A binder for this site on a haloacid dehalogenase superfamily enzyme (subfamily IA, from Pseudomonadota) faced a mixed chemical problem. The target's helices and loops presented charged side chains, hydrocarbon surface and polar backbone close together, and any polar group taken out of water needed a new partner. All structures and binding effects described here were estimated by computation and would have to be confirmed in the laboratory.

Target sequence: MTANAFRAFVFDLDGTLIDTASELVAVYHRMCVELGNGEKPFDDARKLISYGSGRLVTEATGIQEGDPRWEPYRQTYLDWYEEILGTSAAPYDGLIDTVKAIDDAGGSWGVVTNKFRRFAEPLMSAMPFTPPAGTLVTPCDVKRAKPDPEAILLAAEQLSVSPEQMVYVGDHLRDIQAGNAAGCFTVAVGYGYIEDHDDPRSWGANLYAETPSDLCNWIRNQIECP

Starting minibinder, 88 residues: MAFIRREQYFELRRILRENRRPMLRRPREQRFYSRLLEVIARFRRGSPSNRRDALRALRRILREVLRDPDATPDVKEMAREMMDVIER

The predicted pose of the binder on its target:
């Protein structure tokens, strides 16, 4: 699979572009403390982020999704998250410079996330990316979220590229499934919120990048090689 | 000073971001970090009195860290750096 010149680089948000674990886990810990419940340490709790905030609510409360008591706790969790988002979250090392380099080379960059716009938009606004992302696609913008390719295809359309000219980068199997189904070049990263039993090398991505440095170096090679 | 400036707020956020990893490895440090995160987030919005209360709480947390004989050197260094920012 020899890639054509890539014209766009699109990233998942949580665990790929931005390290949000400090905030998501802090809200989980606050809920545990206020309920008088035990809490998982950070390194264990961050692995649950891949299931979404609802799983962190279940862990904090002991209440399963579907119980009528669960949704009010989830709303509380989301309200508390909104209060702090963007305060300690930061892009992974090298990504600020890398998106600048993509733009300097005439390429585009963007975000496709399962994070709702209520949170994704202010989080992105709090980050020091230059230029701003060329697209931000959230579940609010599509009928079907990842692993369906719809969101990635919409991002390609908004960036005015074909999917074959686009790289999609993610830290979860659903990202690679969505990118492959869209016809993108897919990159699985090893530095995100990956459960101990999971192996990103097995997801069927075109490339595996173990660290943010590996990812950023690879991207720079793509945009600097005529 | 009863308020912090926008530049001090951004500097406190930078310090939080840079100390995520060392602060989040142990339960004691995690609890300090979460308390700092919640307090610093209040400077973004709120009334002047809410911001004064947040500044008071921030000073209290930082002094608690600096006086804690069990706090690690990394945590104390972060606390000193934050204290320097708010004392400017």
């Amino acid at each position: 699979m020899t890639a054509n010149a890539f014209r766009a680089f699109v990233f998942d948000l949580d665990g790929t572009l931005i390290d949000t674990a400090s905030e998501l886990v802090a809200v989980y810990h606050r809920m545990c403390v206020e309920l008088g419940n035990g809490e998982k340490p950070f390194d264990d709790a961050r692995k649950l982020i891949s299931y979404g905030s609802g799983r962190l609510v279940t862990e904090a409360t002991g209440i399963q999704e579907g119980d009528p008591r669960w949704e009010p706790y989830r709303q509380t969790y989301l309200d508390w998250y909104e209060e702090i988002l963007g305060t300690s979250a930061a892009p992974y090392d090298g990504l600020i410079d890398t998106v600048k380099a993509i733009d300097d080379a005439g390429g585009s960059w963007g975000v496709v996330t399962n994070k709702f716009r209520r949170f994704a938009e202010p989080l992105m606004s709090a980050m020091p990316f230059t230029p701003p992302a060329g697209t931000l696609v959230t579940p609010c913008d599509v009928k079907r979220a990842k692993p369906d390719p719809e969101a990635i295809l919409l991002a390609a359309e908004q960036l005015s590229v074909s999917p074959e000219q686009m790289v999609y980068v993610g830290d979860h199997l659903r990202d690679i499934q969505a990118g492959n189904a869209a016809g993108c070049f897919t990159v699985a990263v090893g530095y995100g919120y990956i459960e101990d039993h999971d192996d990103p090398r097995s997801w069927g991505a075109n490339l595996y990048a173990e660290t943010p440095s590996d990812l950023c170096n690879w991207i720079r090679n793509q945009i600097e090689c005529p | 000073m009863a308020f912090i400036r926008r530049e001090q707020y951004f500097e406190l956020r930078r310090i939080l971001r840079e100390n995520r990893r060392p602060m989040l490895r142990r339960p004691r440090e995690q609890r300090f970090y979460s308390r700092l995160l919640e307090v610093i987030a209040r400077f973004r919005r709120g009334s002047p009195s809410n911001r004064r209360d947040a500044l008071r709480a921030l000073r209290r947390i930082l002094r608690e860290v600096l006086r804690d004989p069990d706090a690690t050197p990394d945590v104390k260094e972060m606390a000193r750096e934050m204290m320097d920012v708010i004392e400017r």

The binder met the target through its first two helices. Below, target residues are identified as such, and all others belong to the binder.

## Step 1: Leu16Asn and Arg20Tyr

Together, Leu16Asn and Arg20Tyr had a strongly negative predicted effect relative to the starting design. On helix 1, Leu16 had rested against target Ser88, while Arg20 had touched target Ser22 and formed a salt bridge with target Asp19. The edits removed a hydrophobic side chain and a positive charge, but the variant could not be placed reliably on the target, and their effects could not be separated.

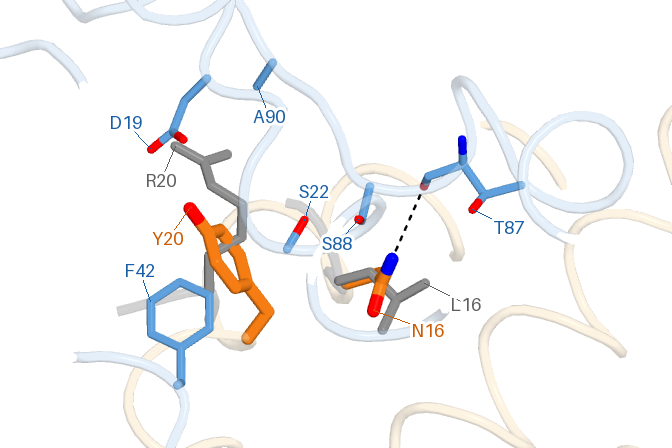
Leu16Asn and Arg20Tyr near target Asp19, Ser22 and Ser88, with old side chains in gray, new ones in orange and target residues in blue. In every panel, a dashed line is a polar contact in that particular model; some don't hold up in repeat predictions, and the text doesn't count them.

## Step 2: Glu38Asp and Ala41Leu

The pair Glu38Asp and Ala41Leu was expected to reduce affinity greatly. On helix 2, Glu38 had lain against target Arg30, and Ala41 against target Ile84 and Thr87. Aspartate has a shorter reach than glutamate, and leucine may have crowded a space suited to a methyl group. With no dependable model of the complex, both explanations remained conjecture.

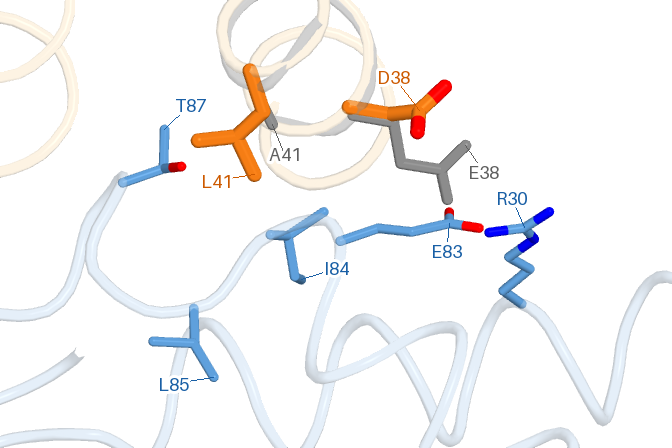
Glu38Asp and Ala41Leu superimposed on the earlier design's pose, beside target Arg30, Ile84 and Thr87.

## Step 3: Arg20Tyr

For Arg20Tyr alone, the predicted effect was strongly negative. This edit was therefore enough to cause a setback like that of step 1, and again no clear binding arrangement emerged. Tyrosine could not supply a positive charge to target Asp19, but its rigid ring may also have fitted poorly where flexible arginine had lain.

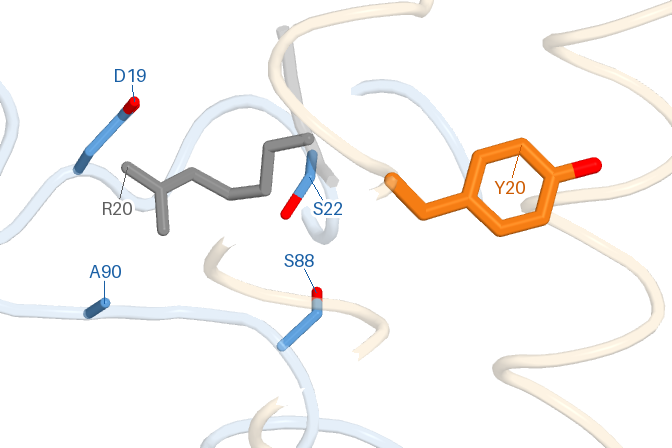
Arg20Tyr overlaid on the earlier design's pose, near target Asp19, Ser22 and Ser88.

## Step 4: Arg20Asn and Gln30Ala

Combining Arg20Asn with Gln30Ala left predicted affinity about the same, and the starting design was retained. Asn20 lost the salt bridge and only grazed target Ser22. On helix 2, Ala30 gave up a hydrogen bond to the backbone of target Phe42 and scarcely reached target His29. New hydrogen bonds, from Arg13 to the backbone of target Thr87 and from Tyr33 to target Ser88, may have compensated. Since the charge at position 20 was dispensable here, tyrosine's bulk became the likelier explanation for step 3.

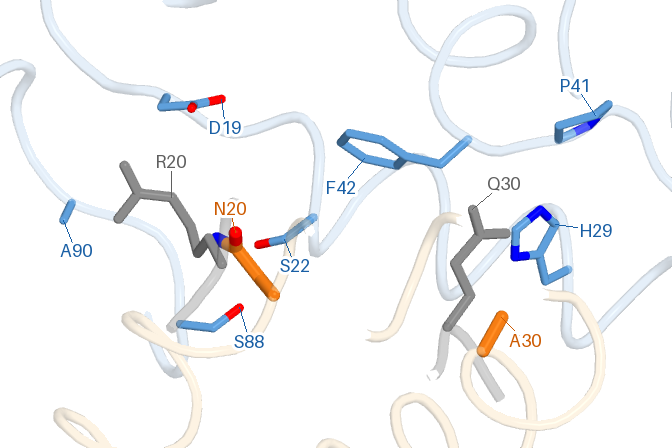
Arg20Asn and Gln30Ala with target Asp19, Ser22, His29 and Phe42.

## Step 5: Arg17Gly

Arg17Gly was expected to reduce affinity. From helix 1, Arg17 had hydrogen-bonded to the backbone of target Gly86 and Ala89 and leaned on target Ser88 and Ala90. Glycine kept only a trace of contact with target Ser88. Reduced coverage of this loop probably contributed, as may glycine's tendency to loosen a helix.

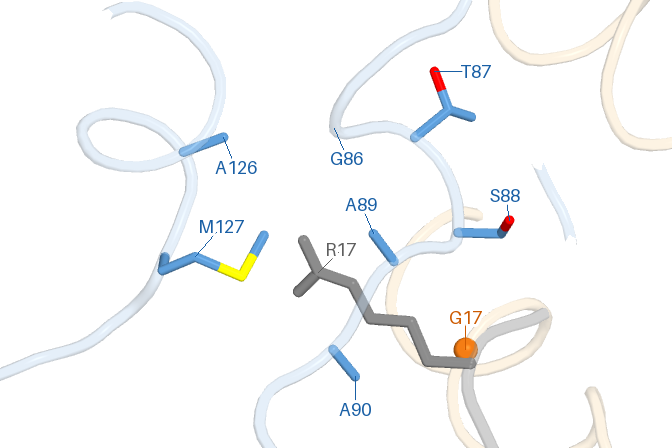
Arg17Gly beside the target loop from Gly86 to Ala90.

## Step 6: Arg13Leu and Arg31Met

The predicted effect of Arg13Leu with Arg31Met was strongly negative. Arg13, on helix 1, had donated a hydrogen bond to the backbone of target Gly86, and Arg31, on helix 2, had formed a salt bridge with target Glu39. Neither nonpolar replacement could reproduce that chemistry. The variant's position on the target was uncertain, and neither edit could be blamed alone.

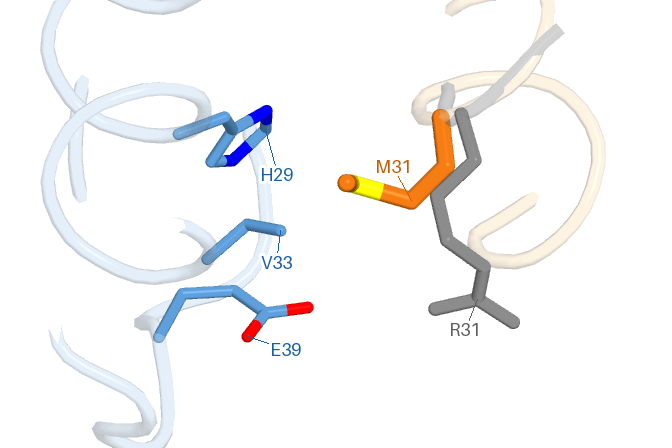
Arg31Met near target His29, Val33 and Glu39.

## Step 7: Glu38Phe

Glu38Phe was expected to enhance affinity greatly, and the variant became the best design so far. Whereas glutamate had contacted only target Arg30, phenylalanine also reached target Val27, Trp80 and Ile84. The ring probably helped by shielding this hydrophobic patch from water, a task for which a carboxylate is poorly suited.

Polar contacts shifted too. Arg13, Arg20 and Gln30 gained hydrogen bonds, while Arg17 lost its bonds to the target backbone and Arg20 lost its salt bridge.

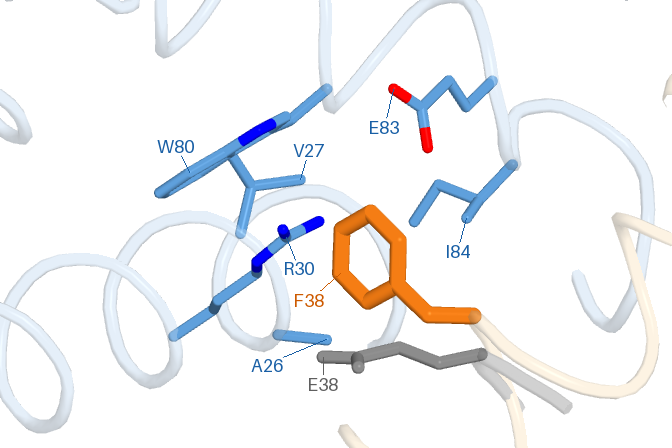
Glu38Phe among target Val27, Arg30, Trp80 and Ile84.

## Step 8: Arg17Gly

Repeated on the design carrying Phe38, Arg17Gly had a negative predicted effect. Here Arg17 had simply rested on target Ser88 and Ala90, and glycine made no lasting contact. Because the penalty recurred when Arg17 had no hydrogen bonds to the target to lose, packing or helix stability offered a better account of both glycine results.

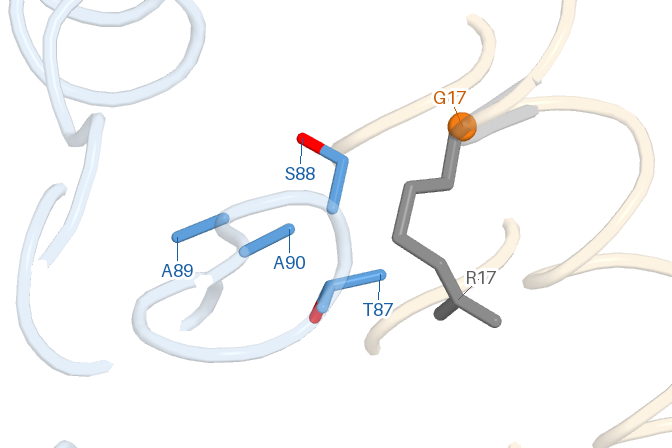
Arg17Gly opposite target Thr87, Ser88, Ala89 and Ala90.

## Step 9: Tyr33Val and Arg45His

Tyr33Val and Arg45His, both on helix 2, were together expected to reduce affinity relative to the Phe38 design. Tyr33 had touched target Ala26 and hydrogen-bonded to target Ser22 and Ser88; valine, short and lacking a hydroxyl, maintained none of this. His45 lost arginine's hydrogen bond to the backbone of target Glu82 and merely brushed target Glu83. Either loss of reach could have mattered, and new salt bridges to target Asp19 apparently did not make up the difference.

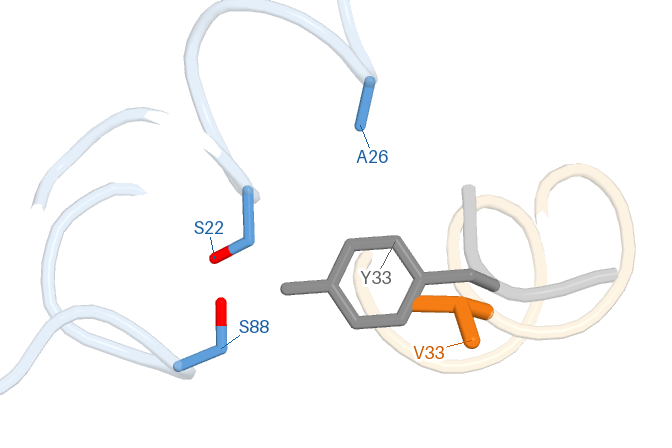
Tyr33Val with target Ser22, Ala26 and Ser88.

## Step 10: Leu16Gln

For Leu16Gln, the predicted effect was negative. Glutamine preserved leucine's contact with target Ser88 and added a hydrogen bond to the backbone of target Thr87. However, Arg13 lost its own bond to that residue, and Arg17 left target Ala90, although some packing was gained on helix 2. The new bond may have merely replaced an old one, while adding the cost of stripping water from an amide.

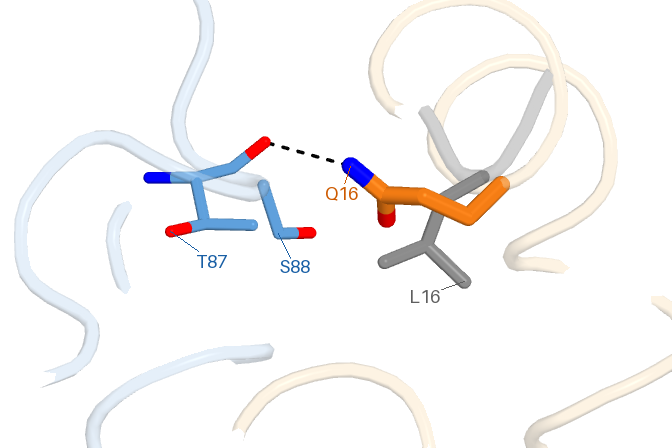
Leu16Gln beside target Thr87 and Ser88.

## Step 11: Arg17Glu and Leu37Met

Arg17Glu with Leu37Met was expected to reduce affinity sharply. Glu17 lost contact with target Ser88 and hardly met target Ala90. On helix 2, Met37 kept leucine's contacts with target Glu23, Ile84 and Thr87 and extended to target Ser22, Ala26 and Ser88, so broader contact did not guarantee improvement. Charge reversal near a generally acidic surface was a plausible cause, though methionine's contribution was not isolated.

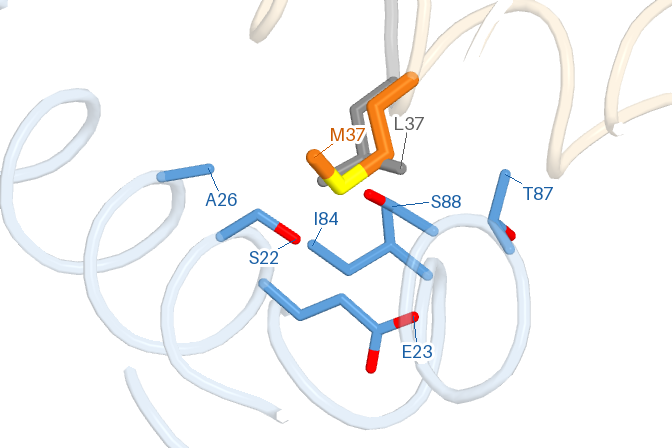
Leu37Met amid target Ser22, Glu23, Ile84 and Thr87.

## Step 12: Leu37Ala and Phe38Leu

The neighboring edits Leu37Ala and Phe38Leu had a large negative predicted effect. Ala37 retained only target Ile84, while Leu38 touched target Ala26, Arg30 and Ile84 but no longer reached target Val27 or Trp80. Both positions were still nonpolar, which suggested that size and shape mattered at one or both.

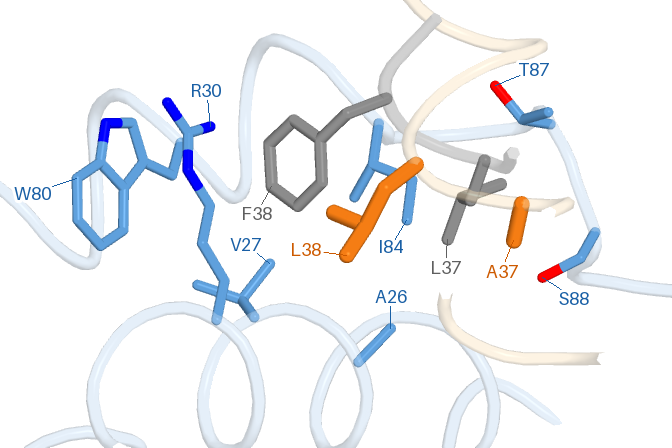
Leu37Ala and Phe38Leu facing target Val27, Trp80, Ile84 and Thr87.

## Step 13: Leu24Val and Ser34Glu

The predicted effect of Leu24Val with Ser34Glu was positive, and both joined Phe38 in the best design so far. On helix 1, valine preserved leucine's contact with target Phe42. On helix 2, Ser34 had hydrogen-bonded to the backbone of target Ala26; the longer glutamate still touched that residue but bonded to target His29 instead.

Elsewhere, Arg20 formed a salt bridge with target Asp19, and Arg21 with target Asp19 and Asp93, while Gln30 withdrew from target Phe42. The benefit could have come from either edit, directly or through these rearrangements.

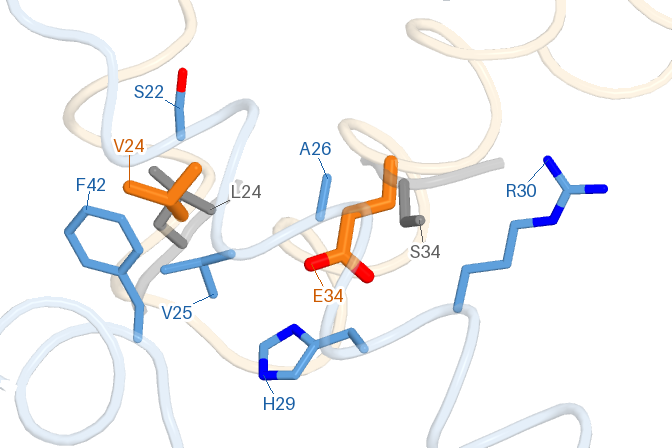
Leu24Val and Ser34Glu with target Ala26, His29 and Phe42.

## Step 14: Leu37Ile and Met83Leu

Against this new best design, Leu37Ile with Met83Leu had an essentially neutral predicted effect and was not kept. Ile37 still lay against target Ile84 and Thr87, exchanging target Glu23 for target Ser22 and Ser88. Position 83, on helix 4, had no persistent target contact before or after. An equally large branched hydrocarbon thus seemed acceptable at position 37.

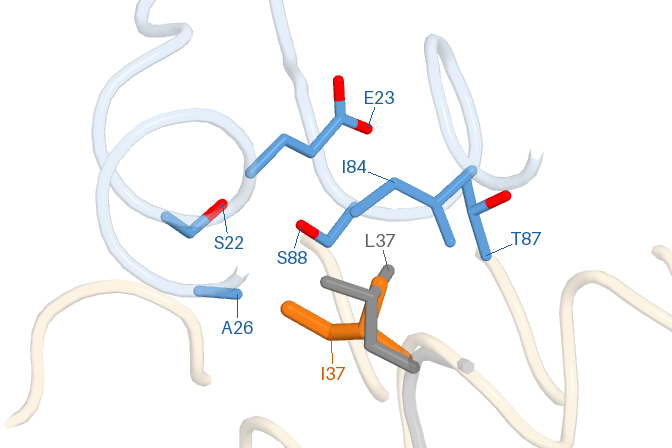
Leu37Ile near target Ser22, Ile84, Thr87 and Ser88.

## Step 15: Asp84Arg

Asp84Arg was expected to leave affinity about unchanged and was not carried forward. Neither side chain at this helix 4 position engaged the target steadily, which probably explained why even a reversal of charge mattered so little.

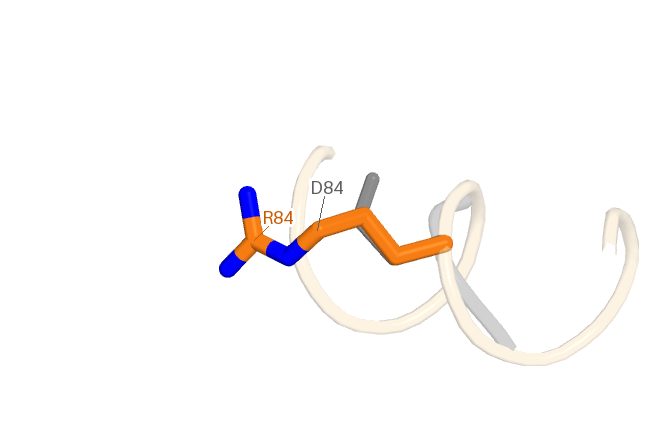
Asp84Arg on the binder, with no target residue near enough to be drawn.

## The resulting design

The best design overall carried Leu24Val, Ser34Glu and Glu38Phe. Together they were expected to enhance affinity greatly over the start, and the interface was modelled with confidence.

Final sequence: MAFIRREQYFELRRILRENRRPMVRRPREQRFYERLLFVIARFRRGSPSNRRDALRALRRILREVLRDPDATPDVKEMAREMMDVIER

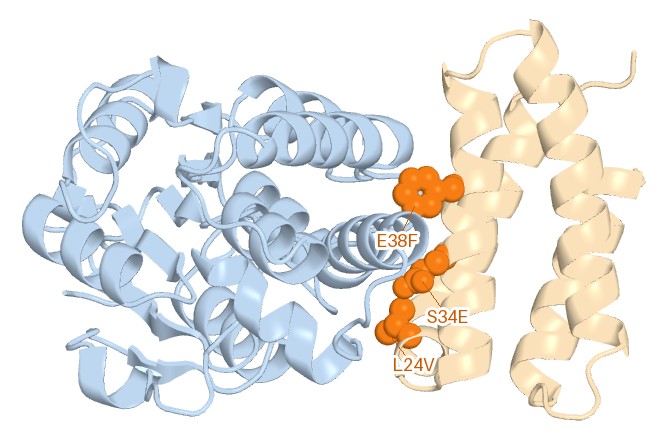
The final complex, with the target in pale blue, the binder in pale orange and the side chains of Val24, Glu34 and Phe38 as orange spheres.

The predictions favored a hydrophobic center on helix 2: an aromatic ring at position 38 for the patch around target Val27 and Ile84, with leucine or isoleucine at 37. Along the target loop around Ser88, they favored leucine at 16 and arginine at 17. Val24 and Glu34 were favored as a pair, and support for retaining Arg13, Arg31, Tyr33, Arg45 and a small residue at 41 likewise came only from paired edits. In the final model, Arg20, Arg21, Arg25 and Arg31 met target carboxylates, while Arg13, Arg17 and Arg44 bonded to the target backbone.

The predictions disfavored glycine at 17, tyrosine at 20, glutamine at 16 and shrinking positions 37 and 38 together. Overall, they favored a well-filled nonpolar patch, bordered by polar side chains long enough to reach the target's acidic groups and exposed backbone.